# Changing a minibinder against a YCII-related domain

Target, a YCII-related domain-containing protein from the Terrabacteria group: MKYLLIMHMNPTVWESLTEEERNAIMSGHGPFMDAIRESGEFIGTTALADPSNSAVVRVRDGAPVVTDGPYLEAKEYLGGYYLVDVESRERALELAAMIPDAKVDGLGIEVRPVMFSAGTEM

Starting binder, 68 residues: SLRRRIERLERRLPPDHADVDEFIAYVREHIAPGPVPRAHAAFVLGLMQGYRALLEREIARLRRELAQ

Co-folded model of the target and the binder:
Amino acid sequence: MKYLLIMHMNPTVWESLTEEERNAIMSGHGPFMDAIRESGEFIGTTALADPSNSAVVRVRDGAPVVTDGPYLEAKEYLGGYYLVDVESRERALELAAMIPDAKVDGLGIEVRPVMFSAGTEM
Amino acid sequence: SLRRRIERLERRLPPDHADVDEFIAYVREHIAPGPVPRAHAAFVLGLMQGYRALLEREIARLRRELAQ
């Protein structure tokens, strides 16, 4: 079963952390990746630019209309995610608890099941 | 072949940035010219450094096997 373990960025929480606290989060991702690669559960990870680098495209009267900024204005936003292949929902929740961001007051990991995925693998 | 596996992993190595400021400069030049908040850049750099370390260990392991 595949799950997306979503890390939401909260700039207010991150700015309130000491440099030591931020470094502990940053250094915790390597050991987490090692663990889930060793168990065969790691598929991939992706990190996105912040929402000020987003644009929304719509089509009006047959022509594209581009608006700068994110689709939704929010204080917390999608920062990145892990894609994992696990035996159960319970295991996905256990992995989420191991992510350093989950251990920080005001941060959390959204655990979302993948219903379908496909790619162009050559 | 072990040589092809090593080459594939080497092509997937994320850039090796010394610090958050260097990474911000890279992002603005090559990816997205707008502002890059430091907190967000630090978050992304942590993931990149973790994944780079993972790949470097695997490459080193395969190179040792190739040398045998």
């Amino acid at each position: 079963m595949k799950y997306l373990l979503i890390m939401h960025m909260n700039p207010t929480v991150w700015e309130s952390l000491t440099e030591e606290e931020r470094n502990a989060i940053m250094s915790g991702h390597g050991p987490f990746m090692d663990a889930i690669r060793e168990s065969g559960e790691f598929i991939g990870t992706t990190a996105l630019a912040d929402p000020s680098n987003s644009a929304v495209v719509r089509v009006r009267d047959g022509a594209p209309v581009v608006t700068d900024g994110p689709y939704l204005e929010a204080k917390e936003y999608l920062g990145g995610y892990y894609l994992v292949d696990v035996e159960s929902r319970e295991r996905a929740l256990e992995l989420a608890a191991m992510i350093p961001d989950a251990k920080v007051d005001g941060l959390g990991i959204e655990v979302r099941p993948v219903m379908f995925s496909a790619g162009t693998e050559m | 072949s072990l040589r092809r596996r090593i080459e594939r992993l080497e092509r997937r190595l994320p850039p090796d940035h010394a610090d958050v400021d260097e990474f911000i400069a890279y992002v603005r030049e090559h990816i997205a010219p707008g502002p890059v908040p430091r907190a967000h850049a630090a978050f992304v750099l942590g993931l990149m450094q973790g994944y780079r370390a993972l790949l470097e260990r695997e490459i080193a392991r395969l190179r040792r096997e190739l040398a045998q």

The target site combined a largely nonpolar surface of strands and helices with a loop bearing Asp50 and Asn53 and a charged edge at Asp34 and Arg37. The binder met it with its third helix and the preceding loop.

All structures and binding effects described here were predicted by computation, not measured. Each candidate carried changes to the parent, the best binder design up to that point.

## Phenylalanine 43 to alanine, leucine 54 to glutamine

In the third helix, Phe43 lay against target Met7, Met9, Trp14, Gly79 and Gly80, and Leu54 against target Met33, Asp34, Arg37 and Phe42. The candidate was predicted to be a worse binder than the parent. It could not be placed reliably on the target. Lost nonpolar packing was a likely cause, but either change could have been responsible.

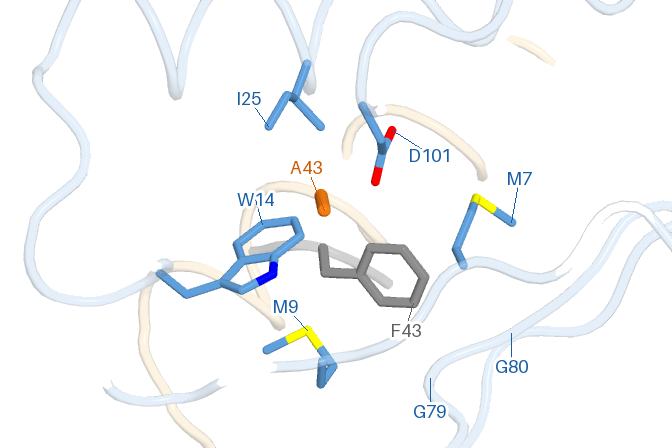
Phenylalanine 43 to alanine, with the old side chain gray, the new one orange, and target residues including Met7, Met9 and Trp14 blue. Throughout, dashed lines are the polar contacts of just the one model drawn; the text counts only contacts that most of the models share.

## Histidine 40 to lysine, leucine 47 to isoleucine

Binder His40 hydrogen-bonded to target Tyr77 and the backbone of Leu48 and Asp50, while binder Leu47 touched target Met7 and His29. If both changes were made, the prediction ran, binding would be severely compromised. No dependable binding mode emerged. Lysine probably could not reproduce the ring's hydrogen bonds, although the branched isoleucine may also have fitted poorly.

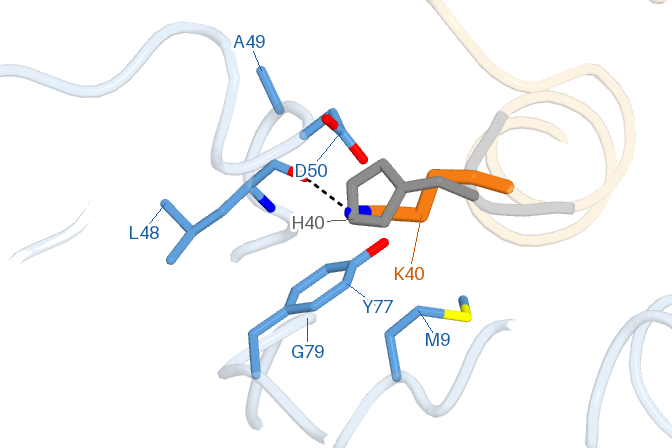
Histidine 40 to lysine, with target Leu48, Asp50 and Tyr77.

## Glycine 46 to serine

Gly46, in the third helix, only grazed target Met26 and His29. Introduced into the parent, serine produced no net change in predicted binding and was not kept. It rested on target Met26, while contacts gained by binder Leu47 may have offset those lost by binder Ala39 and Tyr51.

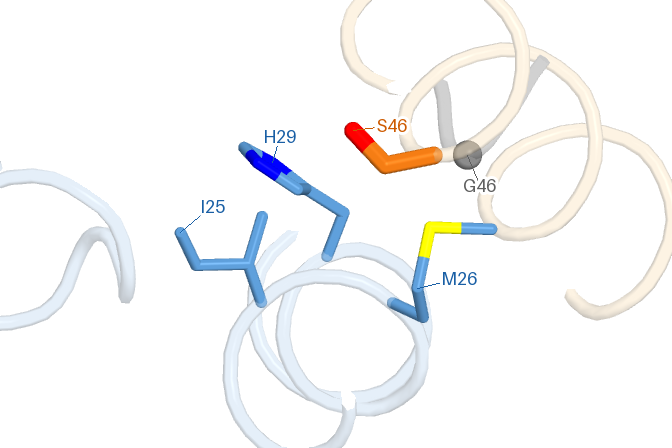
Glycine 46 to serine, with target Ile25, Met26 and His29.

## Alanine 42 to leucine

One helical turn earlier, Ala42 touched target Met26. Leucine appeared to improve modelled binding, and this candidate became the parent. Leu42 still met Met26, and binder Leu47 gained contact with target Tyr82. The larger side chain plausibly covered more nonpolar surface.

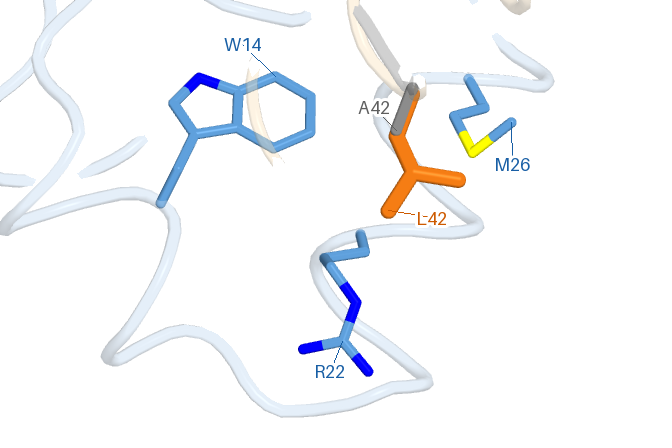
Alanine 42 to leucine, with target Trp14, Arg22 and Met26.

## Phenylalanine 43 to leucine

The binder's Phe43 ring sat among target Met7, Met9 and Trp14, over Gly79 and Gly80. The leucine candidate was predicted to be a far worse binder than the parent. Its placement was uncertain. Glycines leave room above a strand, and the broad, flat ring probably filled that space as leucine could not.

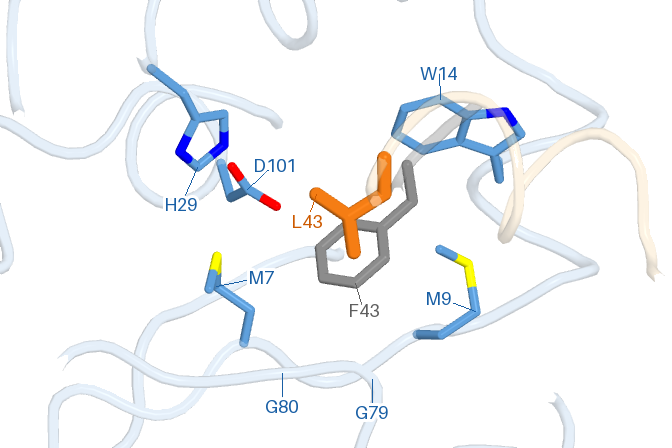
Phenylalanine 43 to leucine, with target Trp14, Gly79 and Gly80.

## Leucine 54 to histidine

Binder Leu54 lay against target Met33, Arg37 and Phe42. With histidine in its place, binding was expected to improve, and the change was carried forward. His54 kept the Met33 and Arg37 contacts and hydrogen-bonded to target Asp34, while binder Leu42 reached target Trp14. A polar ring seemed to suit this boundary between nonpolar and charged surfaces.

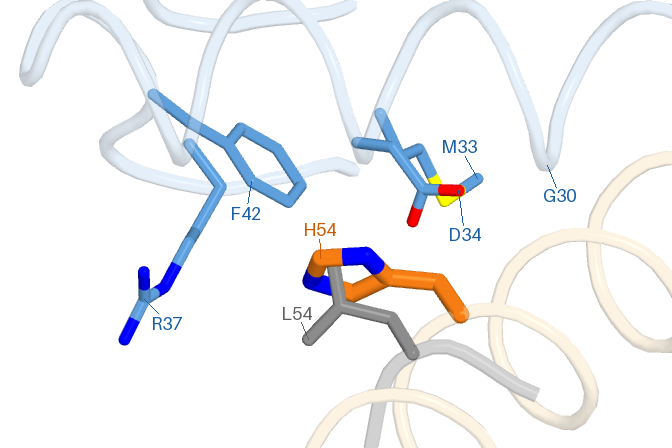
Leucine 54 to histidine, with target Met33, Asp34 and Arg37.

## Glycine 46 to serine, alongside Leu42 and His54

Binder Gly46 still made only glancing contact with target Met26 and His29. In this parent, serine produced no net change in computed binding and was set aside. It touched target Ile25 and Met26, but binder Leu42 lost target Arg22 and Met26, suggesting an even trade.

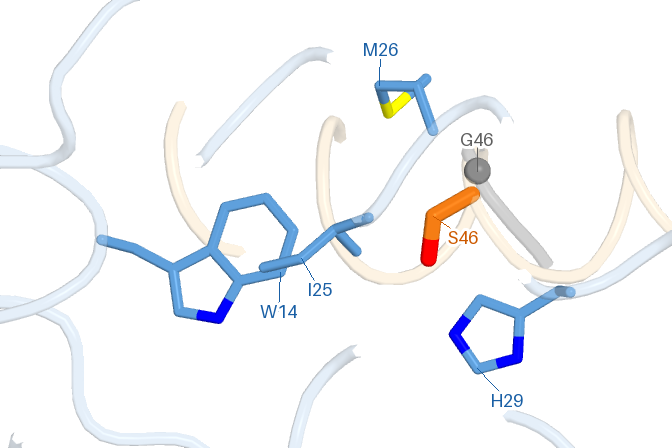
Glycine 46 to serine, with target Trp14, Ile25 and Met26.

## Proline 33 to threonine

Pro33, in the binder's loop, had no lasting contact with the target. Threonine appeared to have no effect on predicted binding and was not adopted. Its backbone hydrogen-bonded to target Asn53, a gain perhaps cancelled by the loss of proline's rigidity.

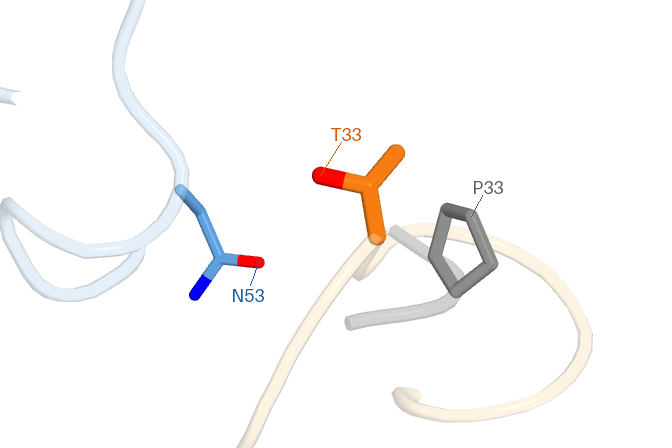
Proline 33 to threonine, with target Asn53.

## Histidine 54 to aspartate

Binder His54 touched target Met33 and Arg37 and hydrogen-bonded to Asp34. The aspartate candidate was modelled as a worse binder than the parent. Asp54 formed a salt bridge with target Arg37 but lay close to the negative Asp34, and binder Leu42 lost target Trp14. Repulsion may have outweighed the new attraction.

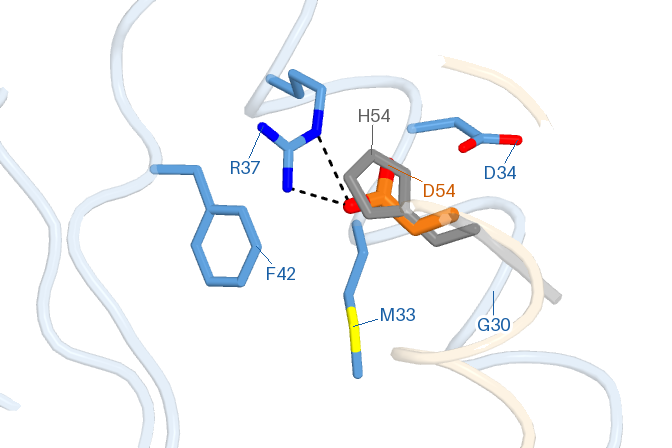
Histidine 54 to aspartate, with target Asp34 and Arg37.

## Glutamate 56 to leucine

Although on the third helix, Glu56 did not consistently touch the target. If it were changed to leucine, predicted binding would be essentially untouched, so the parent stood. Leucine made no stable contact either, which probably explained the result.

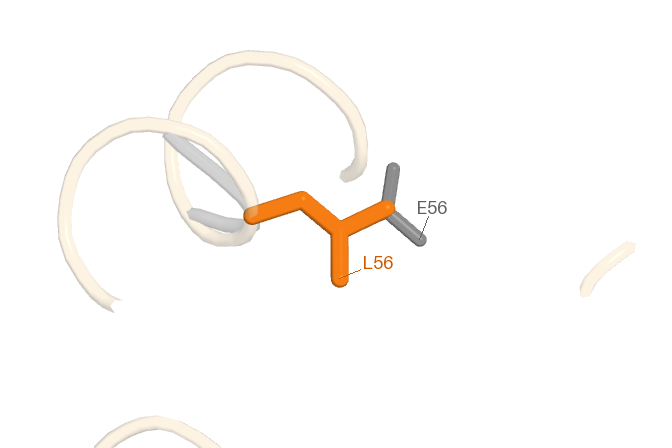
Glutamate 56 to leucine, with no target residue near enough to draw.

## Leucine 42 to alanine

Binder Leu42 now spanned target Trp14, Arg22 and Met26. Returned to the parent, alanine produced a loss in predicted binding. It kept only the Trp14 contact, supporting the inference that this position benefited from a longer side chain.

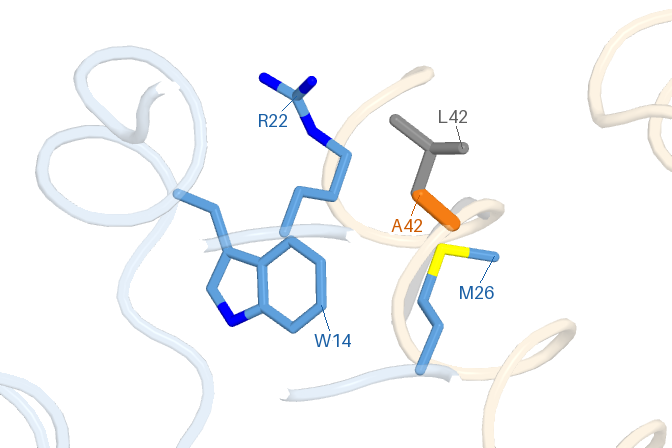
Leucine 42 to alanine, with target Trp14, Arg22 and Met26.

## Glutamate 58 to valine

Glu58, in the third helix, formed a salt bridge with target Arg37. Valine appeared to leave computed binding unchanged and was not retained. It leaned against Arg37 instead. Salt bridges at an interface's edge often contribute little because water competes for the charges, as may have happened here.

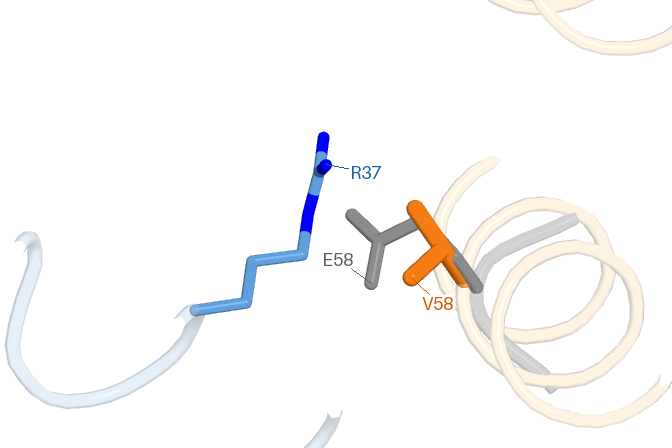
Glutamate 58 to valine, with target Arg37.

## Leucine 42 to valine, arginine 57 to glutamate

Binder Leu42 touched target Trp14, Arg22 and Met26, and binder Arg57 formed a salt bridge with target Asp34. The candidate was predicted to bind far worse than the parent. No trustworthy arrangement of the complex resulted. Valine is shorter and less suited to helices, and glutamate could have repelled Asp34, but their effects were not separated.

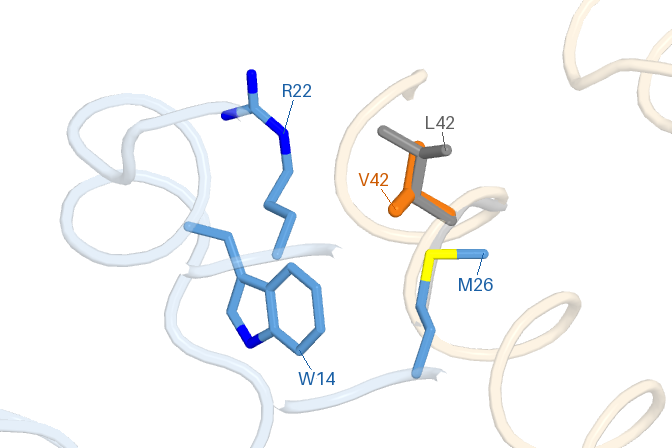
Leucine 42 to valine, with target Trp14, Arg22 and Met26.

## Glycine 34 to glutamine, glycine 46 to serine

In the binder's loop, Gly34 brushed target Asn53, while Gly46 in its helix skimmed target Met26 and His29. With both changes made, binding was expected to improve, and this candidate became the parent.

Gln34 lay against target Ser52 and Asn53, with a backbone hydrogen bond to the latter. Ser46 again met target Ile25 and Met26 as binder Leu42 lost target Arg22 and Met26. Because serine alone had been neutral in the same parent, the gain probably depended on glutamine, by itself or in combination.

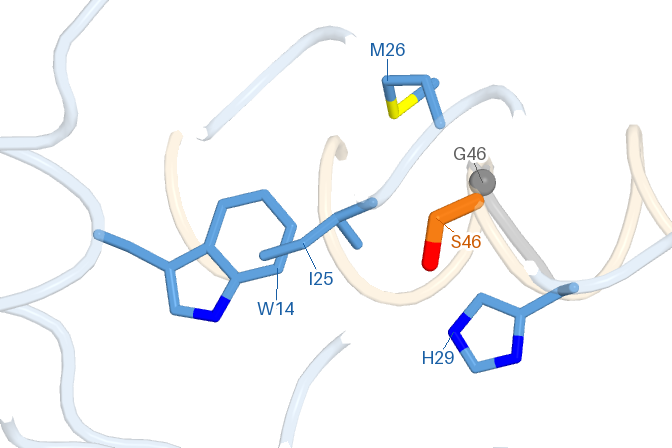
Glycine 46 to serine, with target Ile25, Met26 and His29.

## Glutamine 34 to leucine, proline 37 to tryptophan

Binder Gln34 contacted target Ser52 and Asn53, and Pro37, in the same binder loop, touched target Asp50. Introduced together, the changes produced a loss in modelled binding. Leu34 kept the backbone hydrogen bond to Asn53 but lost Ser52, while Trp37 met target Pro11 and Tyr77 instead of Asp50. Either change may have loosened the fit to the target's polar loop.

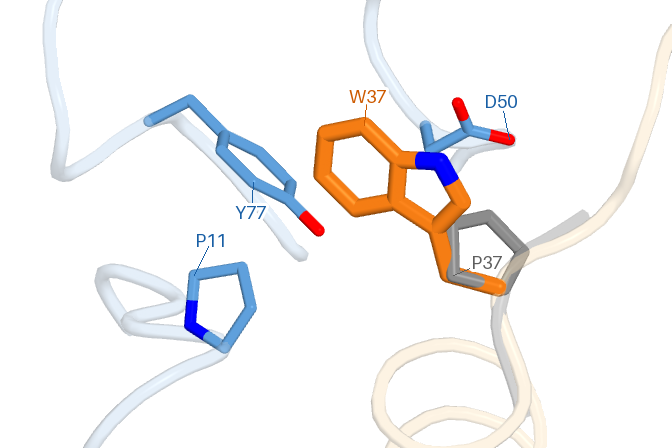
Proline 37 to tryptophan, with target Pro11, Asp50 and Tyr77.

## Alanine 32 to lysine

Ala32, in the binder's loop, rested on target Asn53. Lysine appeared to impair predicted binding. It found no lasting partner, and binder Gln34 lost target Ser52, although binder Pro35 gained a backbone hydrogen bond to Asn53. The long, charged side chain may have shifted the loop.

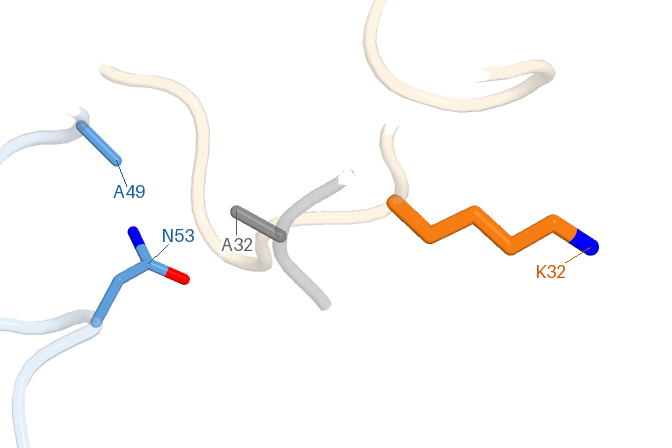
Alanine 32 to lysine, with target Ala49 and Asn53.

## Alanine 39 to valine, tyrosine 51 to glutamate

In the third helix, Ala39 scarcely reached target Met9, Pro11, Trp14 and Glu15, while Tyr51 covered target Met33 and Phe42. The candidate was computed to be a worse binder than the parent. Val39 firmed up alanine's contacts, and Glu51 exchanged aromatic packing for a salt bridge with target Arg37. Binder Leu42 and Leu47 lost target Trp14 and Ala47, respectively. Reduced nonpolar packing was a plausible cause, but neither change was tested alone.

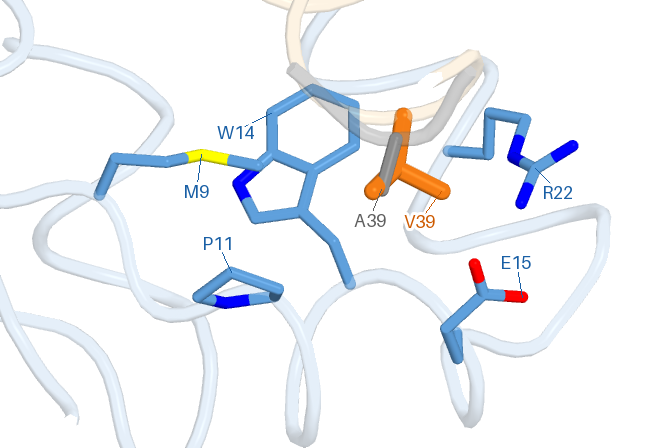
Alanine 39 to valine, with target Met9, Pro11, Trp14 and Glu15.

## Histidine 54 to leucine

Binder His54 still touched target Met33 and Arg37 and hydrogen-bonded to Asp34. If leucine were restored, binding would be compromised, according to the prediction. Leu54 contacted the same residues and target Phe42 but lacked the hydrogen bond, again suggesting that this bond mattered.

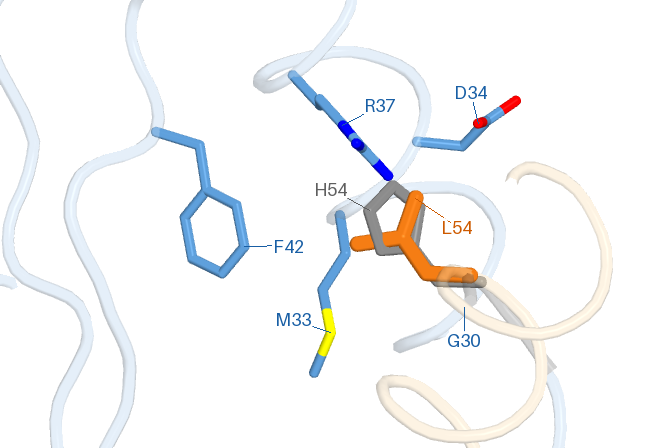
Histidine 54 to leucine, with target Met33, Asp34, Arg37 and Phe42.

## The final design and the target's preferences

The best design combined glycine 34 to glutamine, alanine 42 to leucine, glycine 46 to serine and leucine 54 to histidine. It was predicted to bind far better than the starting design, and its interface was modelled with confidence.

Final binder: SLRRRIERLERRLPPDHADVDEFIAYVREHIAPQPVPRAHALFVLSLMQGYRAHLEREIARLRRELAQ

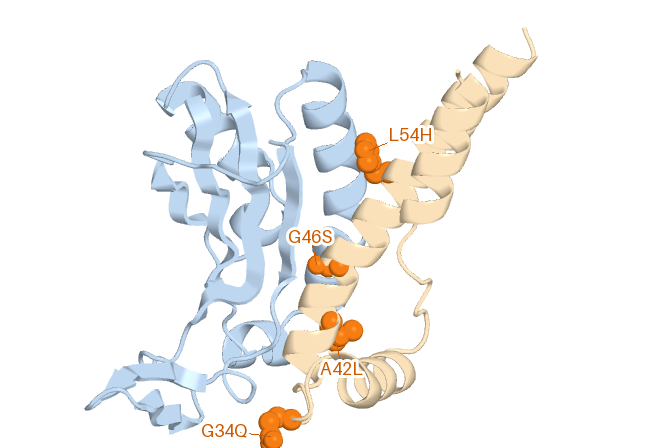
The final complex, with the target pale blue, the binder pale orange and the side chains that differ from the start as orange spheres.

The predictions favored a nonpolar face on the binder's third helix, with an aromatic Phe43 over the target's strand glycines and a leucine at 42 beside target Trp14. Binder Leu47 and Tyr51 extended that face, His40 supplied hydrogen bonds, and Arg57 paired with target Asp34, although these residues were only changed alongside others. At the edges, the predictions favored a histidine at binder position 54 that could both pack and hydrogen-bond, and a small Ala32 and polar Gln34 against the target's loop, the glutamine having been added together with Ser46.

The single changes at binder positions 33, 46, 56 and 58 made little predicted difference. The predictions argued against shrinking binder Leu42 or Phe43, putting lysine at position 32, or bringing a negative charge close to target Asp34.